The target is an HPt domain-containing protein from Cytophagales.

Target sequence: MPENNHKNKSLIESLAELSKDDPAFRKEMDVLFIETLQEFMASFQQGMQQANLDTLSFAIHKIKFAVQIYGIQSLYNEAEKGRQLIQSKRQTPQIVQQMIANVGQLCQQQINQLKQQLGKA

Starting nanobody, numbered sequentially along the chain: QVQLQESGGGLVQPGGSLRLSCIASGRLSSVILLGWFRQVPGKERTFVSGIGIRSGKTYYVNSVKGRFTISRDRAKNTVYLQMNSLKPEDTAVYYCAAITLFPSSGYWGQGTQVTVSS

A model of the two together, with the target as the first chain:
């Protein structure tokens, strides 16, 4: 049993408390989340292009925590559809490129919204 | 990918002071907060103090406000916790932590014992 499950619940509770009542902490999370989304876009594209399930699973796992905090389930769902497509081995180059574009658009929309909000604060 | 090494713990009388240090190394780009948690045997780790890695803003639980001061030396990648006016209830293992947004949610040092006793 990974010991991090118990520690992760304690850290998640602490992050929730800090972000709920502290706009400056939320700004710090927003900046990091923009960087995390940019890394995710690159990793997702690479995993889809190379049909690499380990890359896809790792990338999707890495973004899951931020998705929970920011409530962007649509990004998680779309990325998981891409992983499932590769797992089924039914992908075509056109479908792969469409899913890369879909995930990229969702990431970029979120990045743009966060940058706009950070610029106003 | 982040490694943390604490030092500075020890035995001190009530009212005394200690300064904890934590050297952080590795990839800090995903870290949003460096800070300290503490754990009494049989209890969960609880947040003590933190510093935002980009903003430098400091955070404290109410029980340590005015007594503890967190600071960071960016050049040395080191976080300090100055603990003044120590009380027996501050006795715990203190862990340096690097809090991130990805699934492990953080990295931990090995811990340093602080004991406040007559």
């Amino acid at each position: 049993m990974p010991e991090n499950n118990h520690k992760n619940k304690s850290l998640i509770e602490s992050l929730a408390e800090l972000s709920k009542d502290d706009p400056a902490f939320r700004k710090e999370m927003d900046v990091l989340f923009i960087e995390t989304l940019q890394e995710f876009m690159a990793s997702f594209q690479q995993g889809m292009q190379q049909a690499n399930l380990d890359t896809l699973s790792f990338a999707i796992h890495k973004i899951k925590f931020a998705v929970q905090i920011y409530g962007i389930q649509s990004l998680y769902n779309e990325a998981e559809k891409g992983r499932q497509l590769i797992q089924s081995k039914r992908q075509t180059p056109q479908i792969v490129q469409q899913m890369i574009a879909n995930v990229g658009q969702l990431c970029q929309q979120q990045i743009n919204q966060l940058k706009q909000q950070l610029g106003k604060a | 990918q982040v490694q943390l090494q604490e030092s500075g713990g020890g035995l001190v009388q009530p009212g005394g002071s200690l300064r904890l240090s934590c050297i952080a190394s590795g990839r800090l780009s995903s870290v949003i907060l460096l800070g300290w948690f503490r754990q009494v045997p049989g209890k969960e780790r609880t947040f003590v103090s933190g510093i935002g890695i980009r903003s430098g803003k400091t955070y404290y639980v109410n029980s340590v406000k005015g007594r503890f001061t967190i600071s960071r030396d960016r050049a040395k990648n080191t976080v300090y916790l100055q603990m003044n006016s120590l009380k027996p209830e501050d006795t715990a293992v203190y862990y340096c932590a690097a809090i991130t947004l990805f699934p492990s949610s953080g990295y931990w040092g090995q811990g340093t014992q602080v004991t406040v006793s007559s």

All structures and binding effects here are a model's predictions, plausible estimates that have not been measured.

The L33F, T100S, G106F variant is predicted to underperform the starting design. Binder L33 in CDR1 rests against target F25, while in CDR3, T100 grazes target F65 and G106 has no steady partner. The variant cannot be placed reliably on the target. Two new rings may crowd the interface, but the mutations cannot be judged separately.

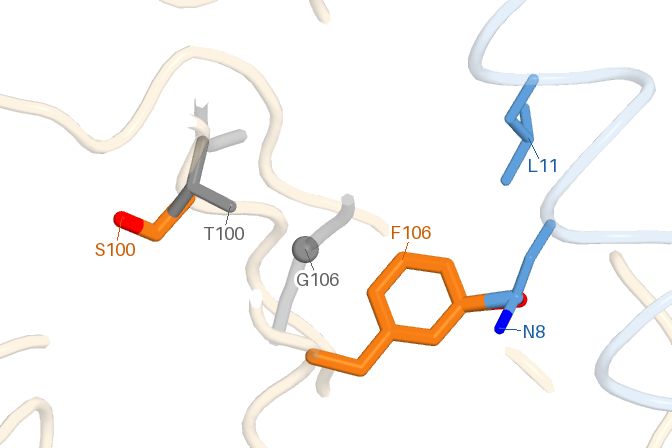
G106F and T100S near target N8 and L11, with old side chains gray, new ones orange and target residues blue. Here and below, any dashes link polar atoms that lie close in one sampled model; the description keeps to bonds found in a majority of the models.

Put simply, S30Y with S55D is expected to make this binder stick less tightly. Binder S30 only brushes target L32, but S55 in CDR2 hydrogen-bonds to target E28 through both backbone and side chain. No dependable pose emerges. An aspartate there would face a like charge, a plausible cost, though the tyrosine could also contribute.

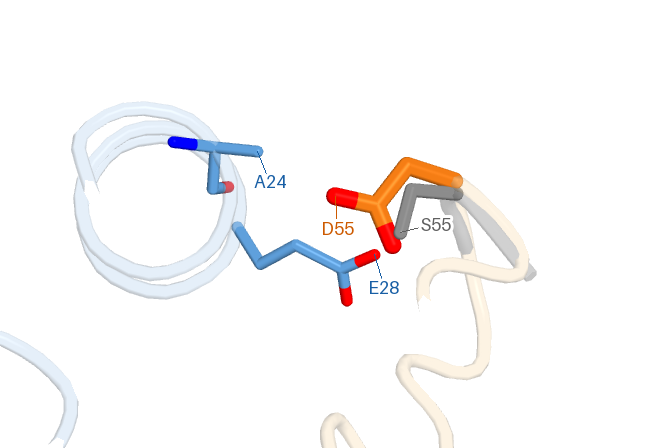
S55D beside target A24 and E28, with the variant laid onto the earlier pose.

The binder with I99Y is expected to underperform the running best, still the starting design. I99 in CDR3 nestles against target L11 and L15, and with tyrosine the pose becomes uncertain. This leucine patch probably suits a compact aliphatic group better than a large ring with a hydroxyl.

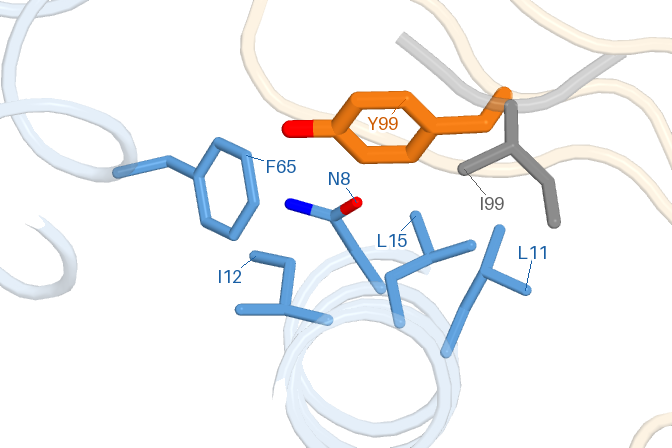
I99Y among target N8, L11, I12, L15 and F65.

After S55D, Y59E and L101Y, the binder is predicted to bind more loosely. Y59 in CDR2 lies across target L18, D22 and F25, and L101 in CDR3 meets target L32, F33 and A66. The model finds no convincing arrangement for the variant. Acids beside target E28 and D22 could be repelled, and the new tyrosine may fit poorly.

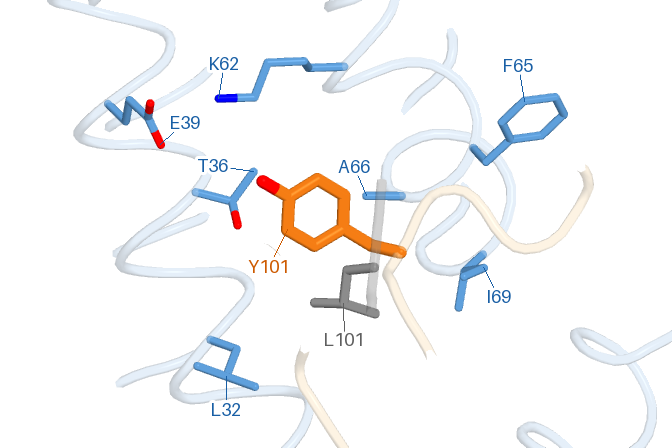
L101Y with target L32, T36, E39, K62, F65, A66 and I69.

On this prediction, S30A with L33V would make binding weaker. Binder S30 has little contact to lose, whereas a shorter side chain at 33 might fall short of target F25. With no trustworthy pose, that remains conjecture.

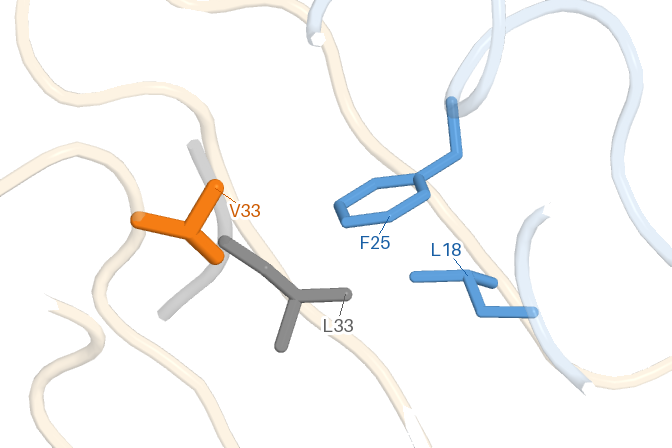
L33V near target L18 and F25.

There is reason to expect that S55V makes binding stronger. Valine gives up serine's side-chain hydrogen bond to target E28, keeps the backbone one and leans on both K27 and E28, presumably along their hydrocarbon stems. Binder I32 now touches E28 too, G56 makes a backbone hydrogen bond to it, and Y59 hydrogen-bonds to target D22. Binder L33, L101 and F102 lose target F25, F33 and K62 respectively, so closer seating of CDR2 seems to outweigh losses elsewhere. S55V is carried forward.

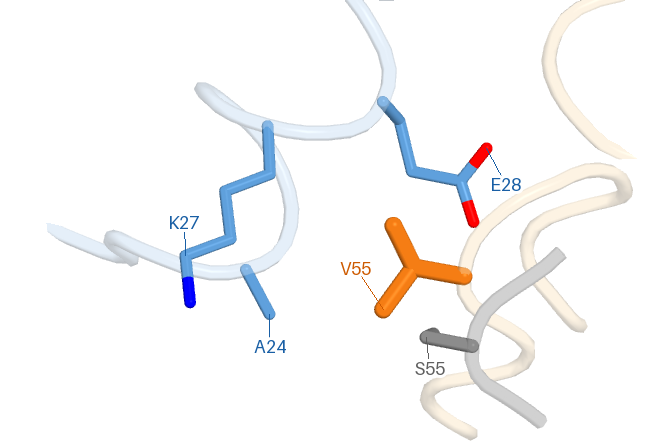
S55V beside target A24, K27 and E28.

The P103F variant's predicted binding falls below the running best. Here P103 in CDR3 only skims target F65, and with phenylalanine the complex is poorly defined. That faint contact does not explain the drop, though replacing proline could change the loop's shape.

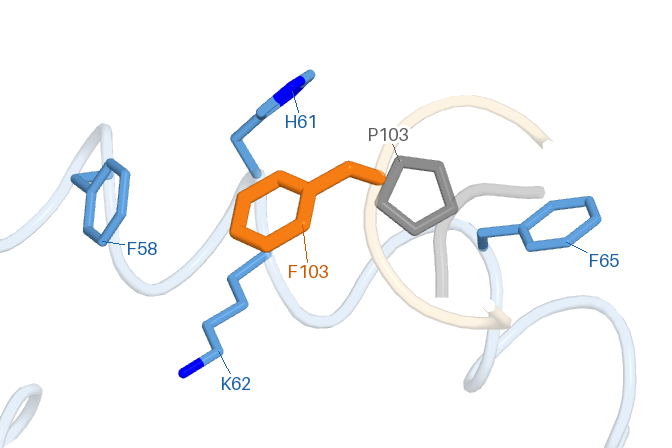
P103F near target F58, H61, K62 and F65.

Put simply, S105G is predicted to tighten binding. Serine at this CDR3 position hardly touches target N8, and glycine just grazes N8 and L11. The gains come in the framework, where binder F37 reaches target S10 and F47 reaches S14. Perhaps a smaller, more flexible residue lets the framework settle against that helix. S105G joins the running best.

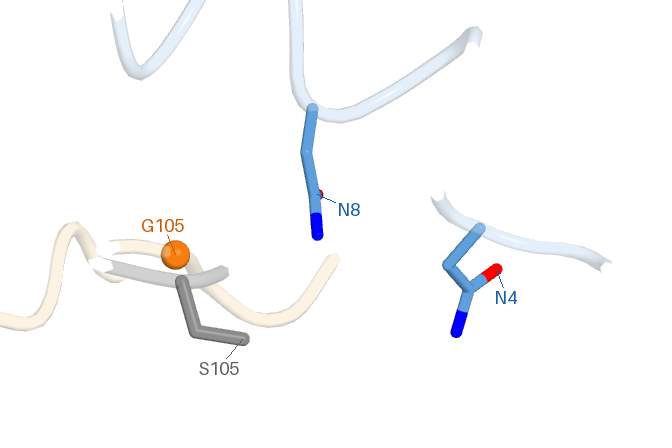
S105G near target N4 and N8.

The binder with G52N, A98F and L101K is expected to fall far short of the running best. Binder G52 and A98 sit at the fringes of target E28 and L11, while L101 now rests on target M29. No reliable pose remains. Lysine would bring charge into a greasy patch, and the other two mutations add bulk where room may be scarce.

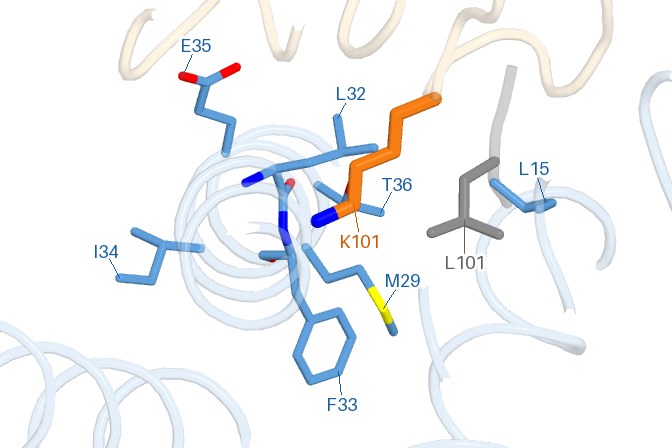
L101K with target L15, M29, L32, F33, I34, E35 and T36, with the variant laid onto the earlier pose.

After F102I, the binder is predicted to hold the target more loosely. In the running best, this CDR3 ring spans target L32, F33, A66 and I69, whereas isoleucine reaches only L32 and T36. In this pose, the smaller side chain apparently leaves the hydrophobic patch underfilled.

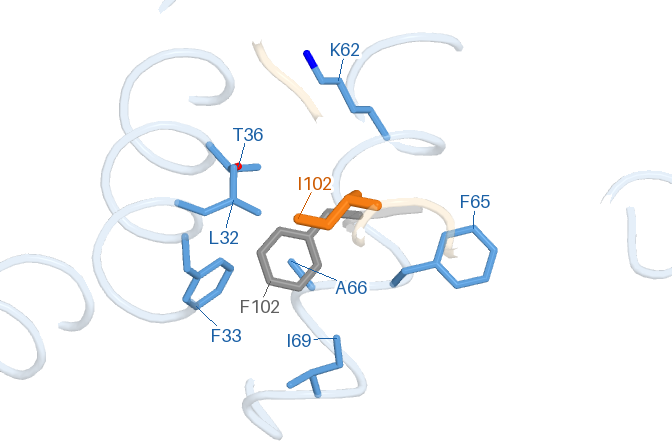
F102I among target L32, F33, T36, K62, F65, A66 and I69.

On this prediction, L101Y alone would make binding much weaker. Leucine sits against target M29, and with tyrosine the binder has no well-defined position. Together with the earlier variants here, this suggests a site intolerant of extra bulk or polarity.

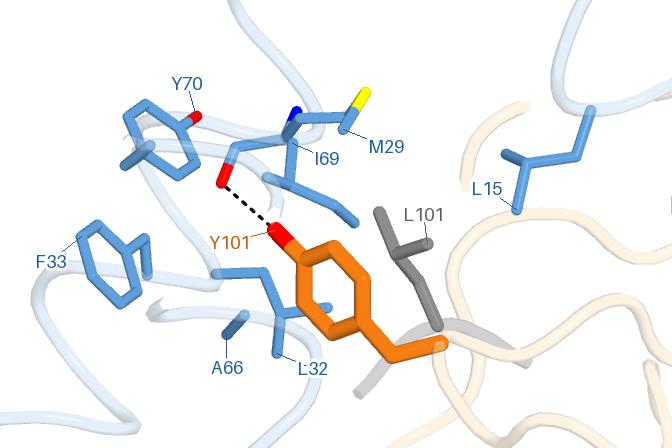
L101Y with target L15, M29, L32, F33, A66, I69 and Y70.

There is reason to expect that I99M weakens binding. Methionine still touches target L11 and L15, binder L101 gains target F65, and S104 adds a backbone hydrogen bond to target N8. However, binder F102 lets go of target L32, F33 and A66. Branched isoleucine may brace CDR3 better than either methionine or tyrosine.

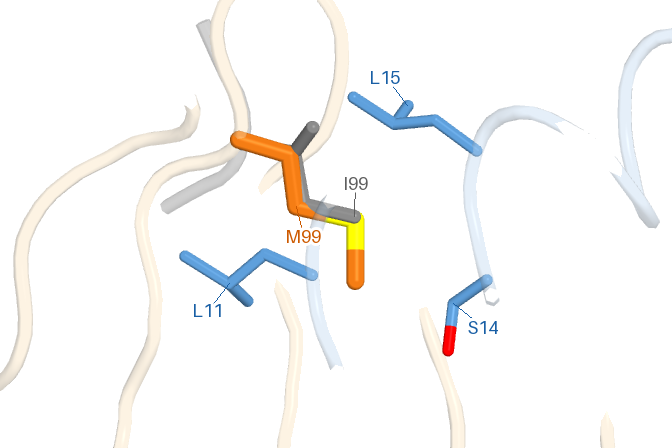
I99M against target L11, S14 and L15.

The I32L, F102I, P103F variant is predicted to outperform the running best. In CDR1, leucine keeps isoleucine's contacts with target F25, E28, M29 and L32, but the overall pose shifts. Binder I102 moves to target K62, and F103 trades proline's contact with target F65 for F58, H61 and K62, adding a backbone-to-backbone hydrogen bond with K62. Binder L101 picks up target F33 and a similar bond with A66.

In the framework, E44 gains target S10 as F37 loses it and F47 loses S14, while R54 in CDR2 drops a backbone hydrogen bond to target E28. F102I and P103F each fared worse alone, so the benefit seems to depend on context, perhaps a reseated CDR3. All three mutations are kept.

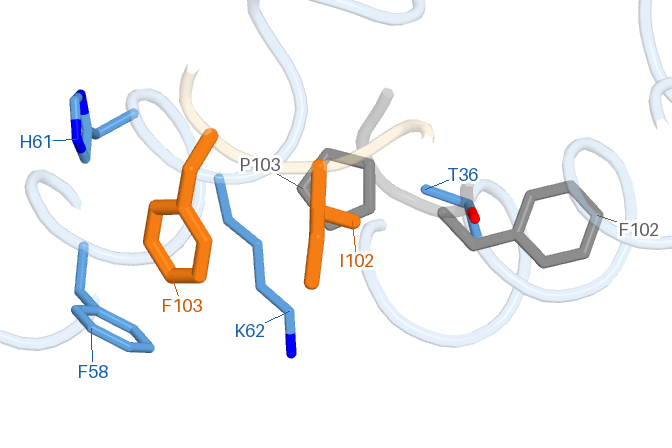
F102I and P103F with target T36, F58, H61 and K62, with the old binder laid onto the new pose.

Put simply, I53N with K57L is expected to make this binder stick more tightly. Position 53 in CDR2 has no steady target contact before or after. Leucine at 57 gives up lysine's salt bridge to target D22 and only brushes A24 and E28. The contacts do not explain the gain, though an exposed salt bridge can be worth little. Both mutations are carried forward.

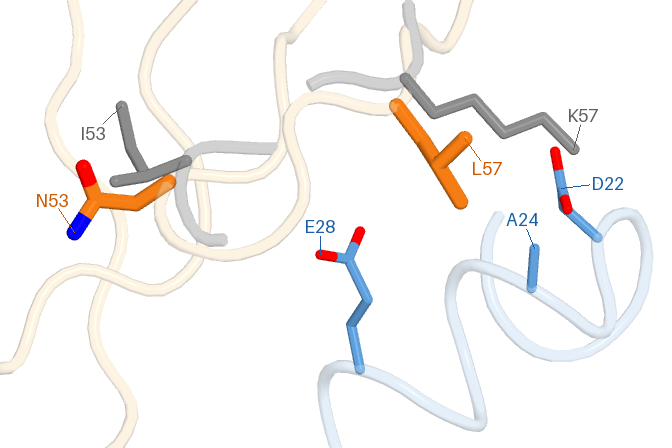
K57L and I53N near target D22, A24 and E28.

The binder with R54Q and F103I is expected to underperform the running best. Glutamine loses arginine's salt bridge to target E35 and finds no replacement. Isoleucine keeps target H61, K62 and the backbone bond but no longer reaches F58. Either loss could matter.

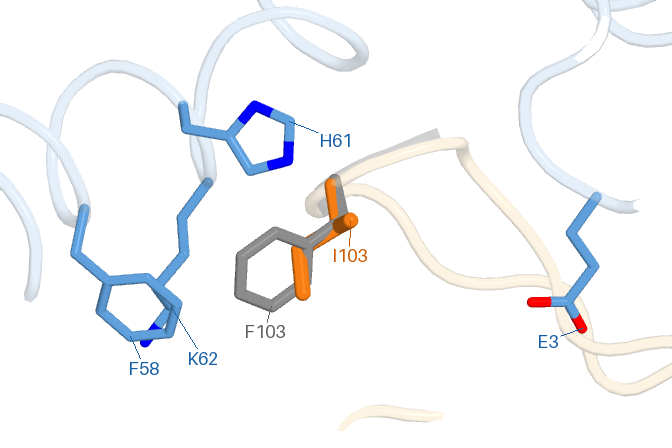
F103I near target E3, F58, H61 and K62.

After V55S, F103S and S104D, the binder is predicted to bind about as before. S55 trades valine's packing for backbone and side-chain hydrogen bonds to target E28. S103 sheds the ring's contacts but retains the backbone bond to target K62. D104 leaves target E3 and lightly touches N8, L11, H61 and F65. Gains and losses may cancel, and the ring at 103 is apparently dispensable in this combination. The running best stands.

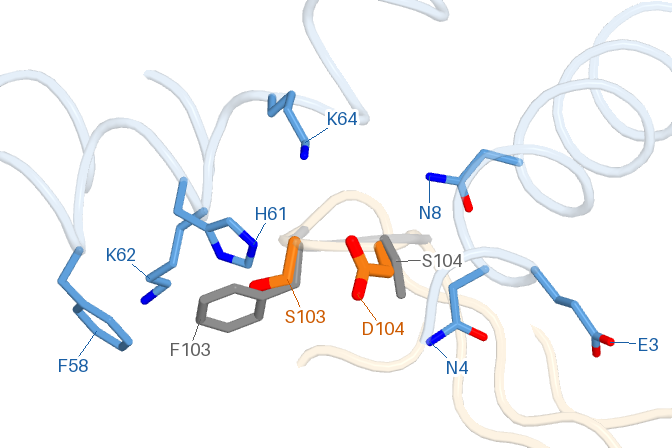
F103S and S104D with target E3, N4, N8, F58, H61, K62 and K64.

The best design overall carries I32L, I53N, S55V, K57L, F102I, P103F and S105G. It has a confidently modelled interface and is predicted to bind far better than the start.

Its sequence: QVQLQESGGGLVQPGGSLRLSCIASGRLSSVLLLGWFRQVPGKERTFVSGIGNRVGLTYYVNSVKGRFTISRDRAKNTVYLQMNSLKPEDTAVYYCAAITLIFSGGYWGQGTQVTVSS

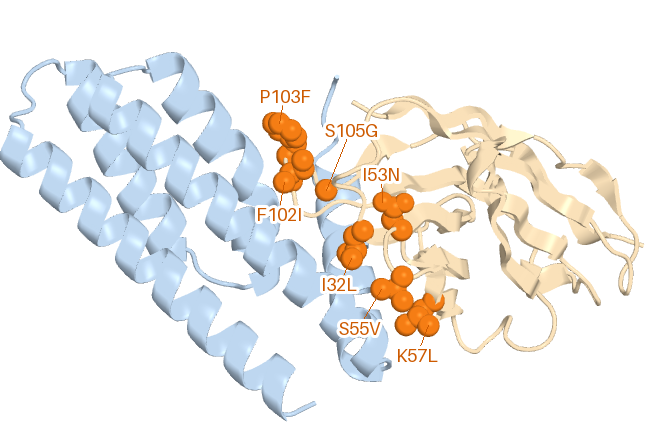
The whole final complex, with the target pale blue, the binder pale orange and side chains that differ from the start as orange spheres.

For this target, the predictions favor aliphatic side chains on its hydrophobic helical faces: binder I99 against target L11 and L15, and binder L32 and L101 against the patch around target M29 and L32. Binder L33 and Y59 cover target F25, and framework F37 and F47 meet target L11, S14 and L18.

At the acidic edge, they favor a small uncharged residue at binder 55 beside target E28, with valine ahead in the only isolated comparison, and possibly arginine at 54 for target E35. Binder I102 and F103 work as part of a combination, with CDR3 making backbone bonds to target K62 and A66, and glycine is preferred to serine at 105. The predictions argue against tyrosine at 99 or 101 and methionine at 99 and, less certainly because they appear only in combinations, against lysine at 101 and acids at 55 or 59.